The site addressed here on interleukin-4 from Cercocebus atys poses a mixed chemical problem: a binder must accommodate hydrophobic helical side chains, the charged residues around them and an adjoining loop of small residues. Every statement about binding rests on prediction, with structures and outcomes alike computed rather than measured.

Target: HNCHIALREIIETLNSLTEQKTLCTKLTITDILAASKNTTEKETFCRAATVLRQFYSHHEKDTRCLGASAQQFHRHKQLIRFLKRLDRNLWGLAGLNSCPVKEASQSTLEDFLERLKTIMREKYSKCSS

Starting 87-residue minibinder: GLNVSREELKRLAREAIKEISRVLDAQEGTKYQKRLALILWVVSKVLDELEENDDDDNLDDERFERLASEYEQAMEEFEKVLKEIRQ

Folding the sequences together gives this model.
Amino acid sequence: HNCHIALREIIETLNSLTEQKTLCTKLTITDILAASKNTTEKETFCRAATVLRQFYSHHEKDTRCLGASAQQFHRHKQLIRFLKRLDRNLWGLAGLNSCPVKEASQSTLEDFLERLKTIMREKYSKCSS
Amino acid sequence: GLNVSREELKRLAREAIKEISRVLDAQEGTKYQKRLALILWVVSKVLDELEENDDDDNLDDERFERLASEYEQAMEEFEKVLKEIRQ
């Protein structure tokens, strides 16, 4: 309905995520967004959500991520919470039932989030103009 | 089992998170670290699910009993870890 509101929320979440540097944002992910050419806007949202969902589904209780301390545990739990929020918001914008993908590449979560932030800022500027 | 209200289980989970966190910090670098982190994850998940339904009365009895059981099992594991640490 209102692309300004939805994209602003996504961008704010991404800003928070990319400012928090944790060990697990350096883990390698299967990046189905970077491999795609000629994608629609809805496919972009859907594929981004899929990448995020695959990460938190595999790593939510990964002991490498849960950390050696209560502080590190809290950071990882917050990372997962924000990734789930992004997934929900992006999936809602996509409005699709499935996300068929044939190609993938490799990225760290950190690099993927930075790229996603750039993409969302570009889309937000189109809403604002 | 654990015969408590939804609000009492939330209170118990919050208290457990504090205690498990304290022990986790004290056990940094030891062989207990990973087990304590997983226990904390389970108790935190139980609390999250209880709070997710705070403004919704549709948490059915089966789901609540599952959460209470998961909490009880996590606390049993925590007590086992505490016993091992004391040895």

Each variant is built on, and compared with, the best design so far, initially the starting design. Changes carry forward only where stated. Residues belong to the binder unless marked as the target's.

## Variant 1

With p.Asp25Phe, p.Gln33Asp, p.Lys34Asn and p.Leu38Ala, predicted affinity worsens greatly. Originally, Asp25 hydrogen-bonds to the backbone of target Ala70, Gln33 meets target Ala68, and Lys34 and Leu38 rest against target Thr63. A phenylalanine side chain cannot form that bond, but the variant has no reliable placement from which to judge individual changes.

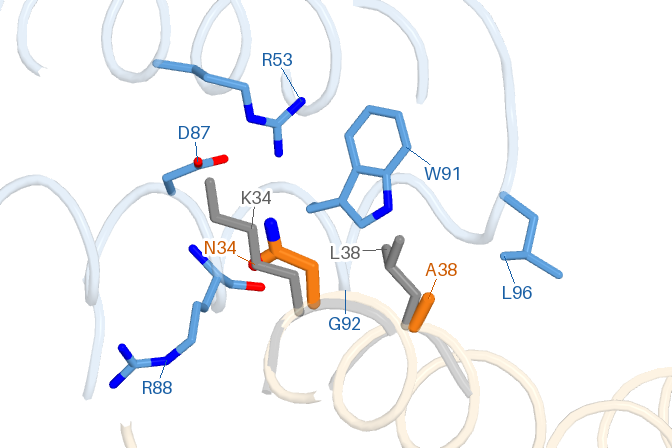
Overlay of the old binder on the new pose at p.Lys34Asn and p.Leu38Ala, with old side chains gray, new ones orange and target residues, including Arg88 and Trp91, blue. In every panel, a dashed line is a polar contact in that particular model; some don't hold up in repeat predictions, and the text doesn't count them.

## Variant 2

Together, p.Glu28Tyr, p.Lys34Ser and p.Trp41Asp are a large predicted loss for binding. Trp41 originally lies against target Glu60, Lys61 and Leu66. Aspartate there could uncover the leucine and repel the glutamate, although the new geometry is uncertain.

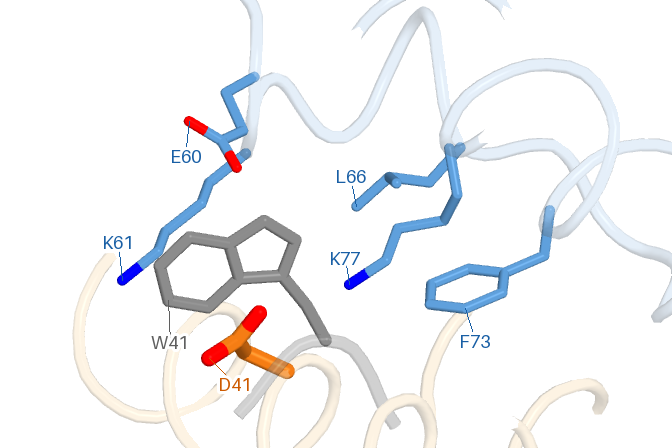
Change p.Trp41Asp with target Glu60, Lys61 and Leu66.

## Variant 3

Modeling suggests that, upon p.Asp25Phe, p.Gln33Leu and p.Ser44Tyr, the binder loses much of its affinity. No dependable pose emerges. The hydrogen-bonding side chain of Asp25 is again removed, and tyrosine may crowd the spot where Ser44 meets target Phe73 and Lys77.

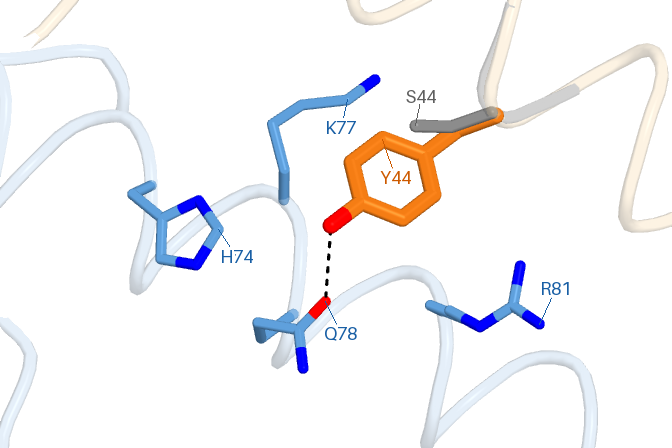
Overlay at p.Ser44Tyr with target His74, Lys77 and Arg81.

## Variant 4

With p.Ser21Lys, p.Gln33Ser, p.Asn53Gly and p.Lys83Glu, predicted affinity is maintained. Lys21 reaches target Ala70 more fully than serine does, and Ser33 preserves the contact with target Ala68, suggesting that glutamine's length is dispensable. Positions 53 and 83 make no lasting contact.

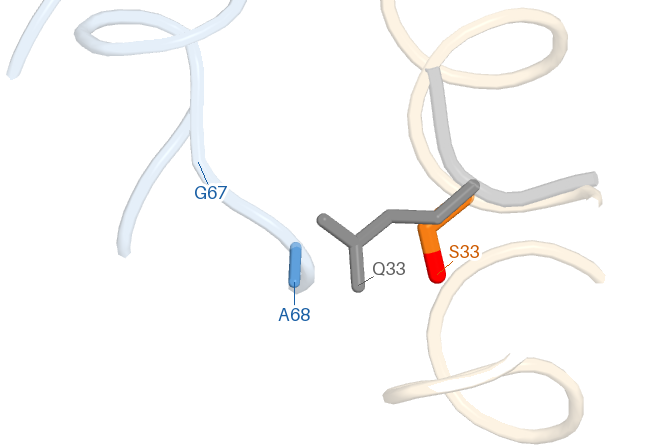
Change p.Gln33Ser with target Gly67 and Ala68.

## Variant 5

The set p.Asp25Asn, p.Gln33Ser, p.Leu38Lys and p.Glu49Asp is a predicted loss for binding. Its placement is unresolved. Because Ser33 is tolerated in variant 4 and Glu49 lies outside the interface, suspicion falls on the altered hydrogen-bonding group at 25 or the new charge at 38, near target Thr63.

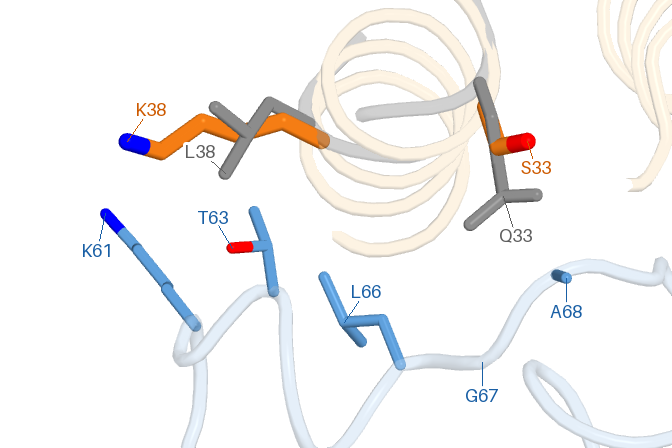
Changes p.Leu38Lys and p.Gln33Ser with target Thr63, Leu66 and Ala68.

## Variant 6

Upon p.Leu24Phe, p.Leu59Val and p.Asp61Glu, the binder gains substantially in modeled affinity. In helix 1, Leu24 meets only target Ser69, whereas Phe24 spans target Ala68, Ser69 and Ala70. A flat ring plausibly suits this stretch, where small side chains leave the backbone accessible. Positions 59 and 61 do not engage the target, though indirect effects remain possible. All three changes carry forward.

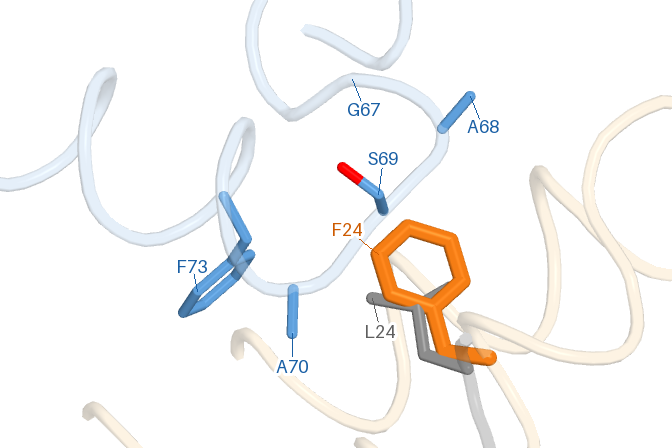
Change p.Leu24Phe with target Ala68, Ser69 and Ala70.

## Variant 7

With p.Phe24Leu, p.Trp41Phe, p.Asn53Gly and p.Leu82Met, predicted affinity falls sharply. Leu24 retreats to target Ser69 alone. Phe41 keeps tryptophan's contacts with target Lys61, Leu66 and Phe73 and adds target Glu60, while positions 53 and 82 remain unengaged. Reduced loop coverage is the likeliest cause.

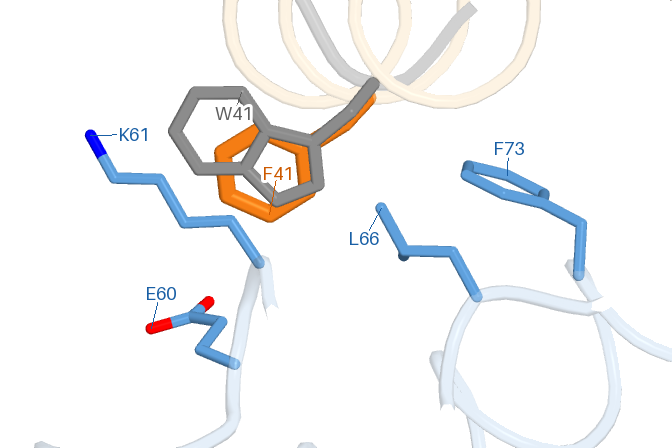
Change p.Trp41Phe with target Glu60, Lys61, Leu66 and Phe73.

## Variant 8

Combining p.Phe24Leu, p.Lys34Gln and p.Glu61Asp is a large computed loss for binding. Position 24 again gives up target Ala68 and Ala70, and Leu38 replaces Trp41 against target Leu66. Gln34 adds a hydrogen bond to target Thr63, which apparently cannot compensate.

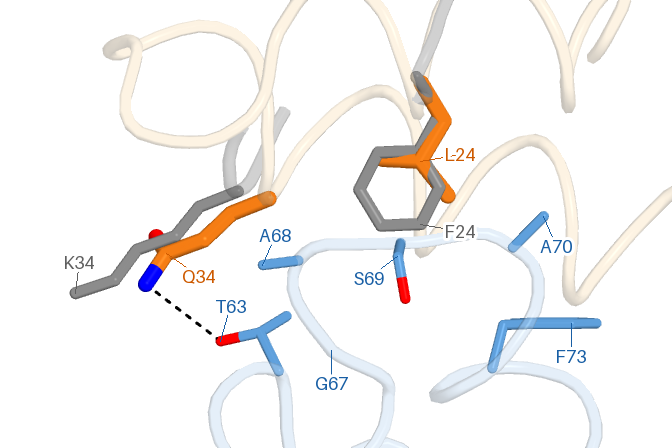
Changes p.Phe24Leu and p.Lys34Gln with target Thr63, Ala68, Ser69 and Ala70.

## Variant 9

Modeling suggests that p.Asp25Thr, p.Glu28Tyr and p.Leu38Tyr cost the binder much of its affinity. The replaced residues contact target Ala70, Ala68 and Thr63, respectively. Threonine may miss the backbone hydrogen bond and the tyrosines may be too bulky, but the pose is too uncertain to tell.

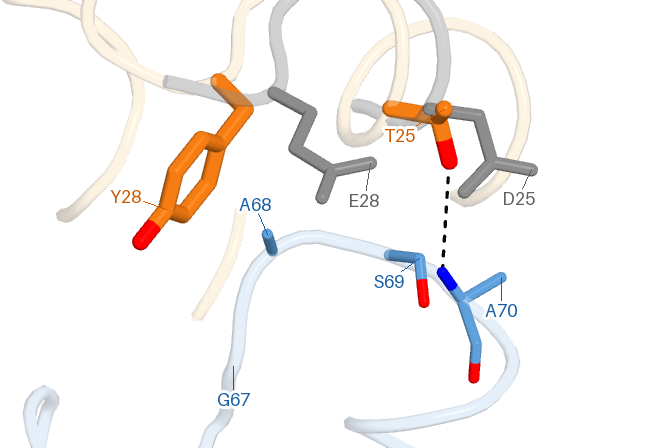
Changes p.Asp25Thr and p.Glu28Tyr with target Ala68, Ser69 and Ala70.

## Variant 10

With p.Arg22Glu, p.Gln33Ser, p.Trp41Phe and p.Glu77Asp, predicted affinity holds. Ser33 only grazes target Ala68, and positions 22 and 77 stay off the interface. Phe41 still covers target Leu66 and Phe73, so a smaller aromatic ring seems adequate. This further implicates position 24 in variant 7.

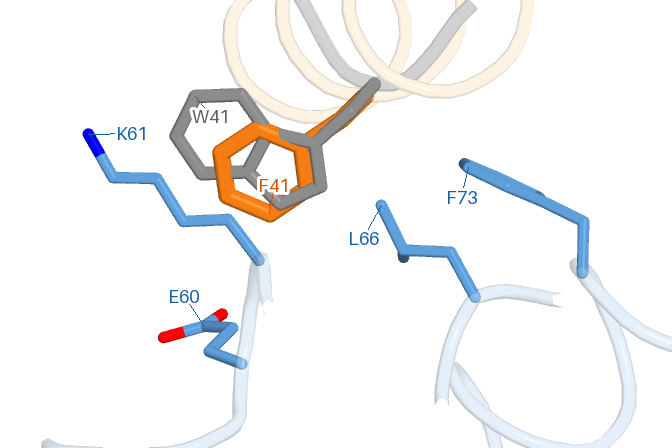
Change p.Trp41Phe with target Lys61, Leu66 and Phe73.

## Variant 11

Jointly, p.Arg11Glu, p.Phe24Leu, p.Trp41Phe and p.Lys83Glu are a large predicted loss for binding. Phe41 and Glu83 both occur in neutral variants, and Arg11 has no stable target contact. Removing the Phe24 ring from the target loop is therefore the leading explanation, though no trustworthy pose supports it.

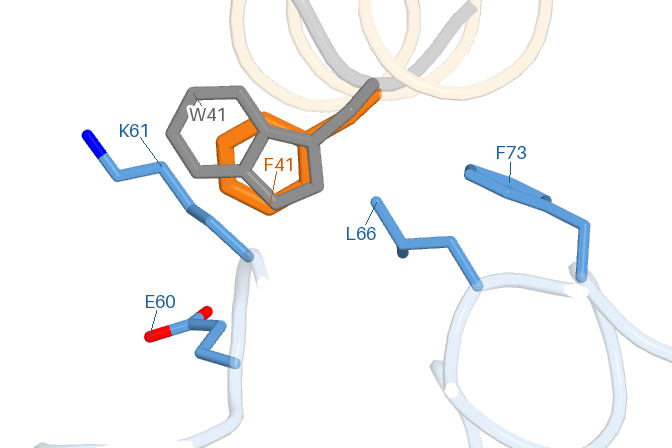
Change p.Trp41Phe with target Glu60, Leu66 and Phe73.

## Variant 12

Upon p.Phe24Leu, p.Trp41Lys, p.Arg63Glu and p.Glu77Asp, modeled affinity drops steeply. The binder cannot be placed with confidence. Positions 63 and 77 start outside the interface, but both contacting aromatic residues are gone, and lysine probably covers target Leu66 and Phe73 poorly.

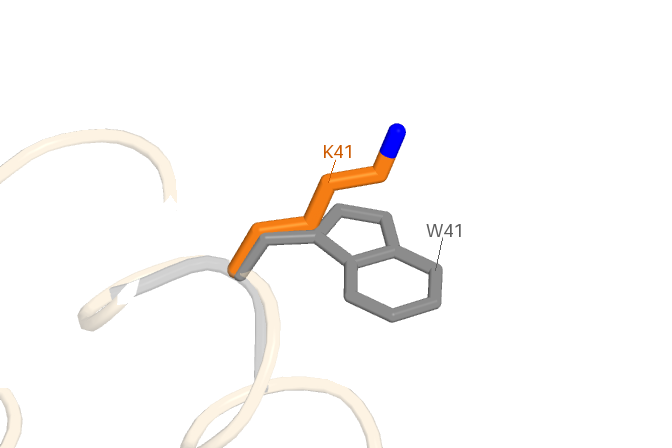
Overlay at p.Trp41Lys, with no target residue close enough to draw.

## Variant 13

With p.Ser21Ala, p.Leu36Ile and p.Lys45Ser, predicted affinity improves. Position 21 still skims target Ala70, position 36 remains unengaged, and Ser45 now brushes target Lys77. Elsewhere, Asp25 settles against target Ala70, Leu38 against target Leu66, and Trp41 against target Lys77. Removing a positive charge near that lysine may permit a closer fit, although this is not tested alone. All three changes carry forward.

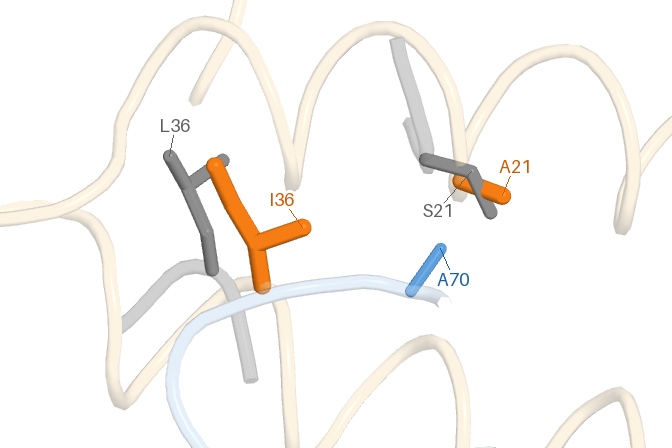
Changes p.Ser21Ala and p.Leu36Ile with target Ala70.

## Variant 14

The combination of p.Phe24Ser, p.Asp25Gln, p.Trp41Gln and p.Ser44Tyr is a large predicted loss for binding. The binder adopts a different pose, losing most loop coverage and the hydrogen bond to target Ala70. Of tryptophan's broad footprint, Gln41 retains only target Phe73. New hydrogen bonds from Tyr44 to target His74 and Gln78 appear insufficient in exchange.

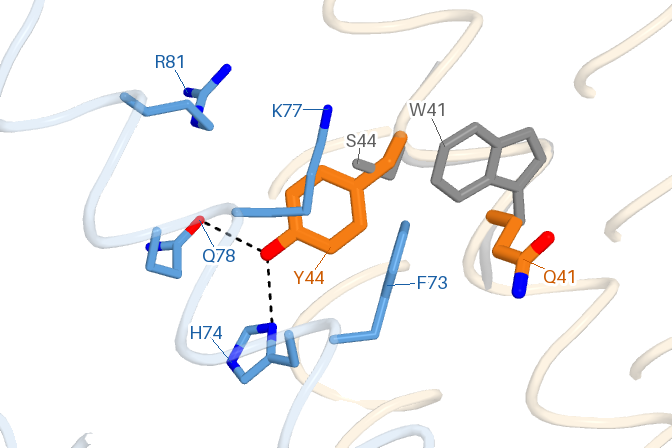
Overlay at p.Trp41Gln and p.Ser44Tyr with target Phe73, His74 and Gln78.

## Variant 15

Modeling suggests that, upon p.Glu51Ile, p.Phe64Leu and p.Lys83Glu, the binder retains its affinity. Consistent with this, none of these positions in helices 2 and 3 steadily touches the target before or after.

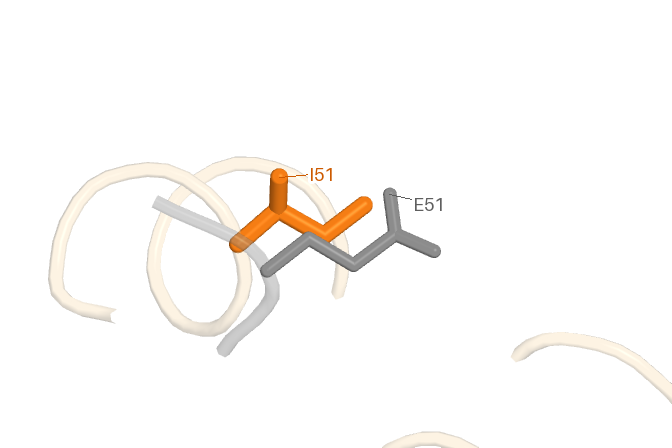
Change p.Glu51Ile, with no target residue close enough to draw.

## Variant 16

With p.Glu28Ala, p.Ile39Ala and p.Asn58Gly, predicted affinity is about unchanged. Loop residue 28 largely withdraws from target Ala68, whose backbone gains a hydrogen bond from Gln33. Leu38 loses target Leu66 and Ser44 loses target Phe73, so these shifts may balance. Positions 39 and 58 remain unengaged.

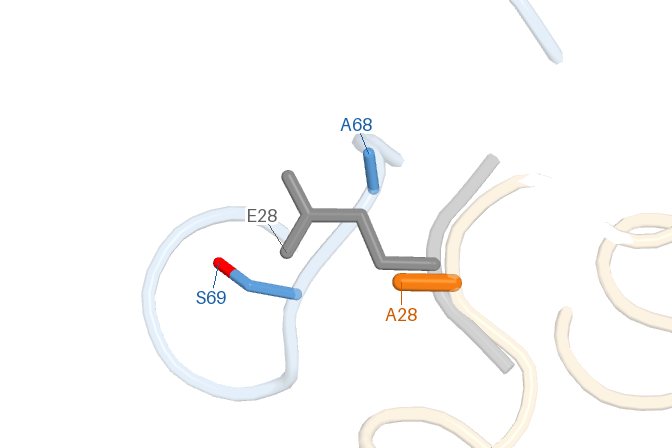
Change p.Glu28Ala with target Ala68 and Ser69.

## Variant 17

Together, p.Glu28Ala, p.Tyr32His, p.Glu51Ile and p.Glu65Arg are a slight predicted gain for binding. The contacts do not explain it: Ala28 touches target Ala68 less than glutamate does, and the others have no persistent target partner. All four changes carry forward.

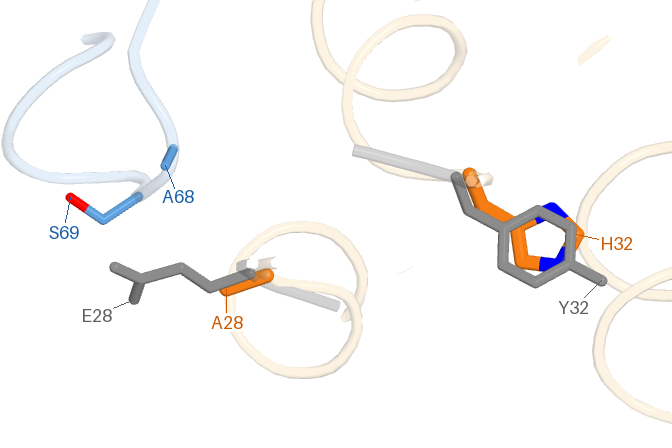
Changes p.Glu28Ala and p.Tyr32His with target Ala68 and Ser69.

## Variant 18

Upon p.Phe24His, p.Gln33Val and p.Asp48Tyr, the binder is predicted to lose much of its affinity. Tyrosine cannot reproduce the salt bridges from Asp48 to target Lys77 and Arg81, and the other changes alter residues lying against target Ala68. Either effect could contribute, and the resulting arrangement is uncertain.

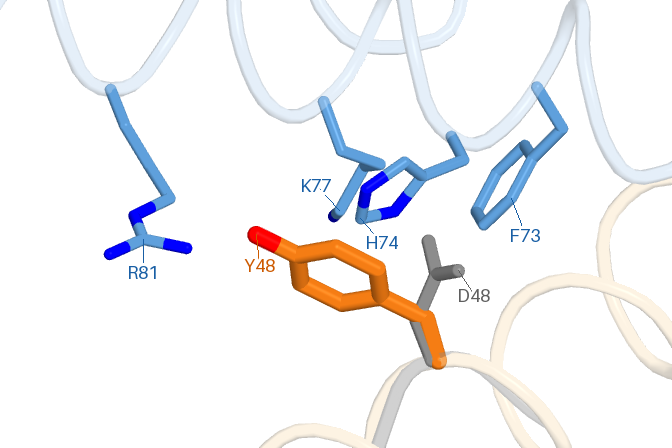
Overlay at p.Asp48Tyr with target Phe73, Lys77 and Arg81.

## What the predictions favor

Variant 17 is the overall best, with predicted binding far better than the starting design's. It accumulates the changes of variants 6, 13 and 17.

Final design: GLNVSREELKRLAREAIKEIARVFDAQAGTKHQKRIALILWVVSSVLDELIENDDDDNVDEERFRRLASEYEQAMEEFEKVLKEIRQ

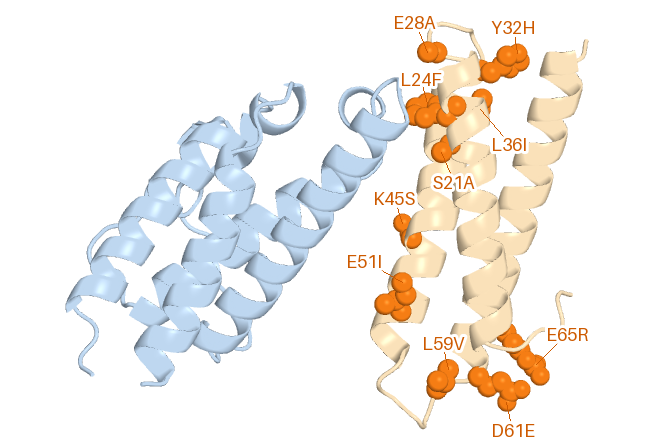
The final complex, with the target pale blue, the binder pale orange and side chains differing from the start as orange spheres.

In helix 1, the predictions favor phenylalanine at 24, spread over target Ala68, Ser69 and Ala70, and aspartate at 25, hydrogen-bonded to the backbone of target Ala70. In helix 2, they favor tryptophan or phenylalanine at 41 over target Leu66 and Phe73, supported by nonpolar Ala37, Leu38 and Leu40. Small polar and acidic residues face the target's basic patch: Ser44 contacts target Phe73 and Lys77, Ser45 hydrogen-bonds to that lysine in the final model, and Asp48 pairs with target Lys77 and Arg81.

The predictions disfavor designs with leucine, serine or histidine at 24, nonaromatic polar residues at 41, tyrosine at 44, or replacements for Asp25, Leu38 or Asp48. Because changes always come in groups, these preferences are inferences. Overall, the models favor preserving aromatic coverage of the target's loop and hydrophobic patch over trading it for additional hydrogen bonds.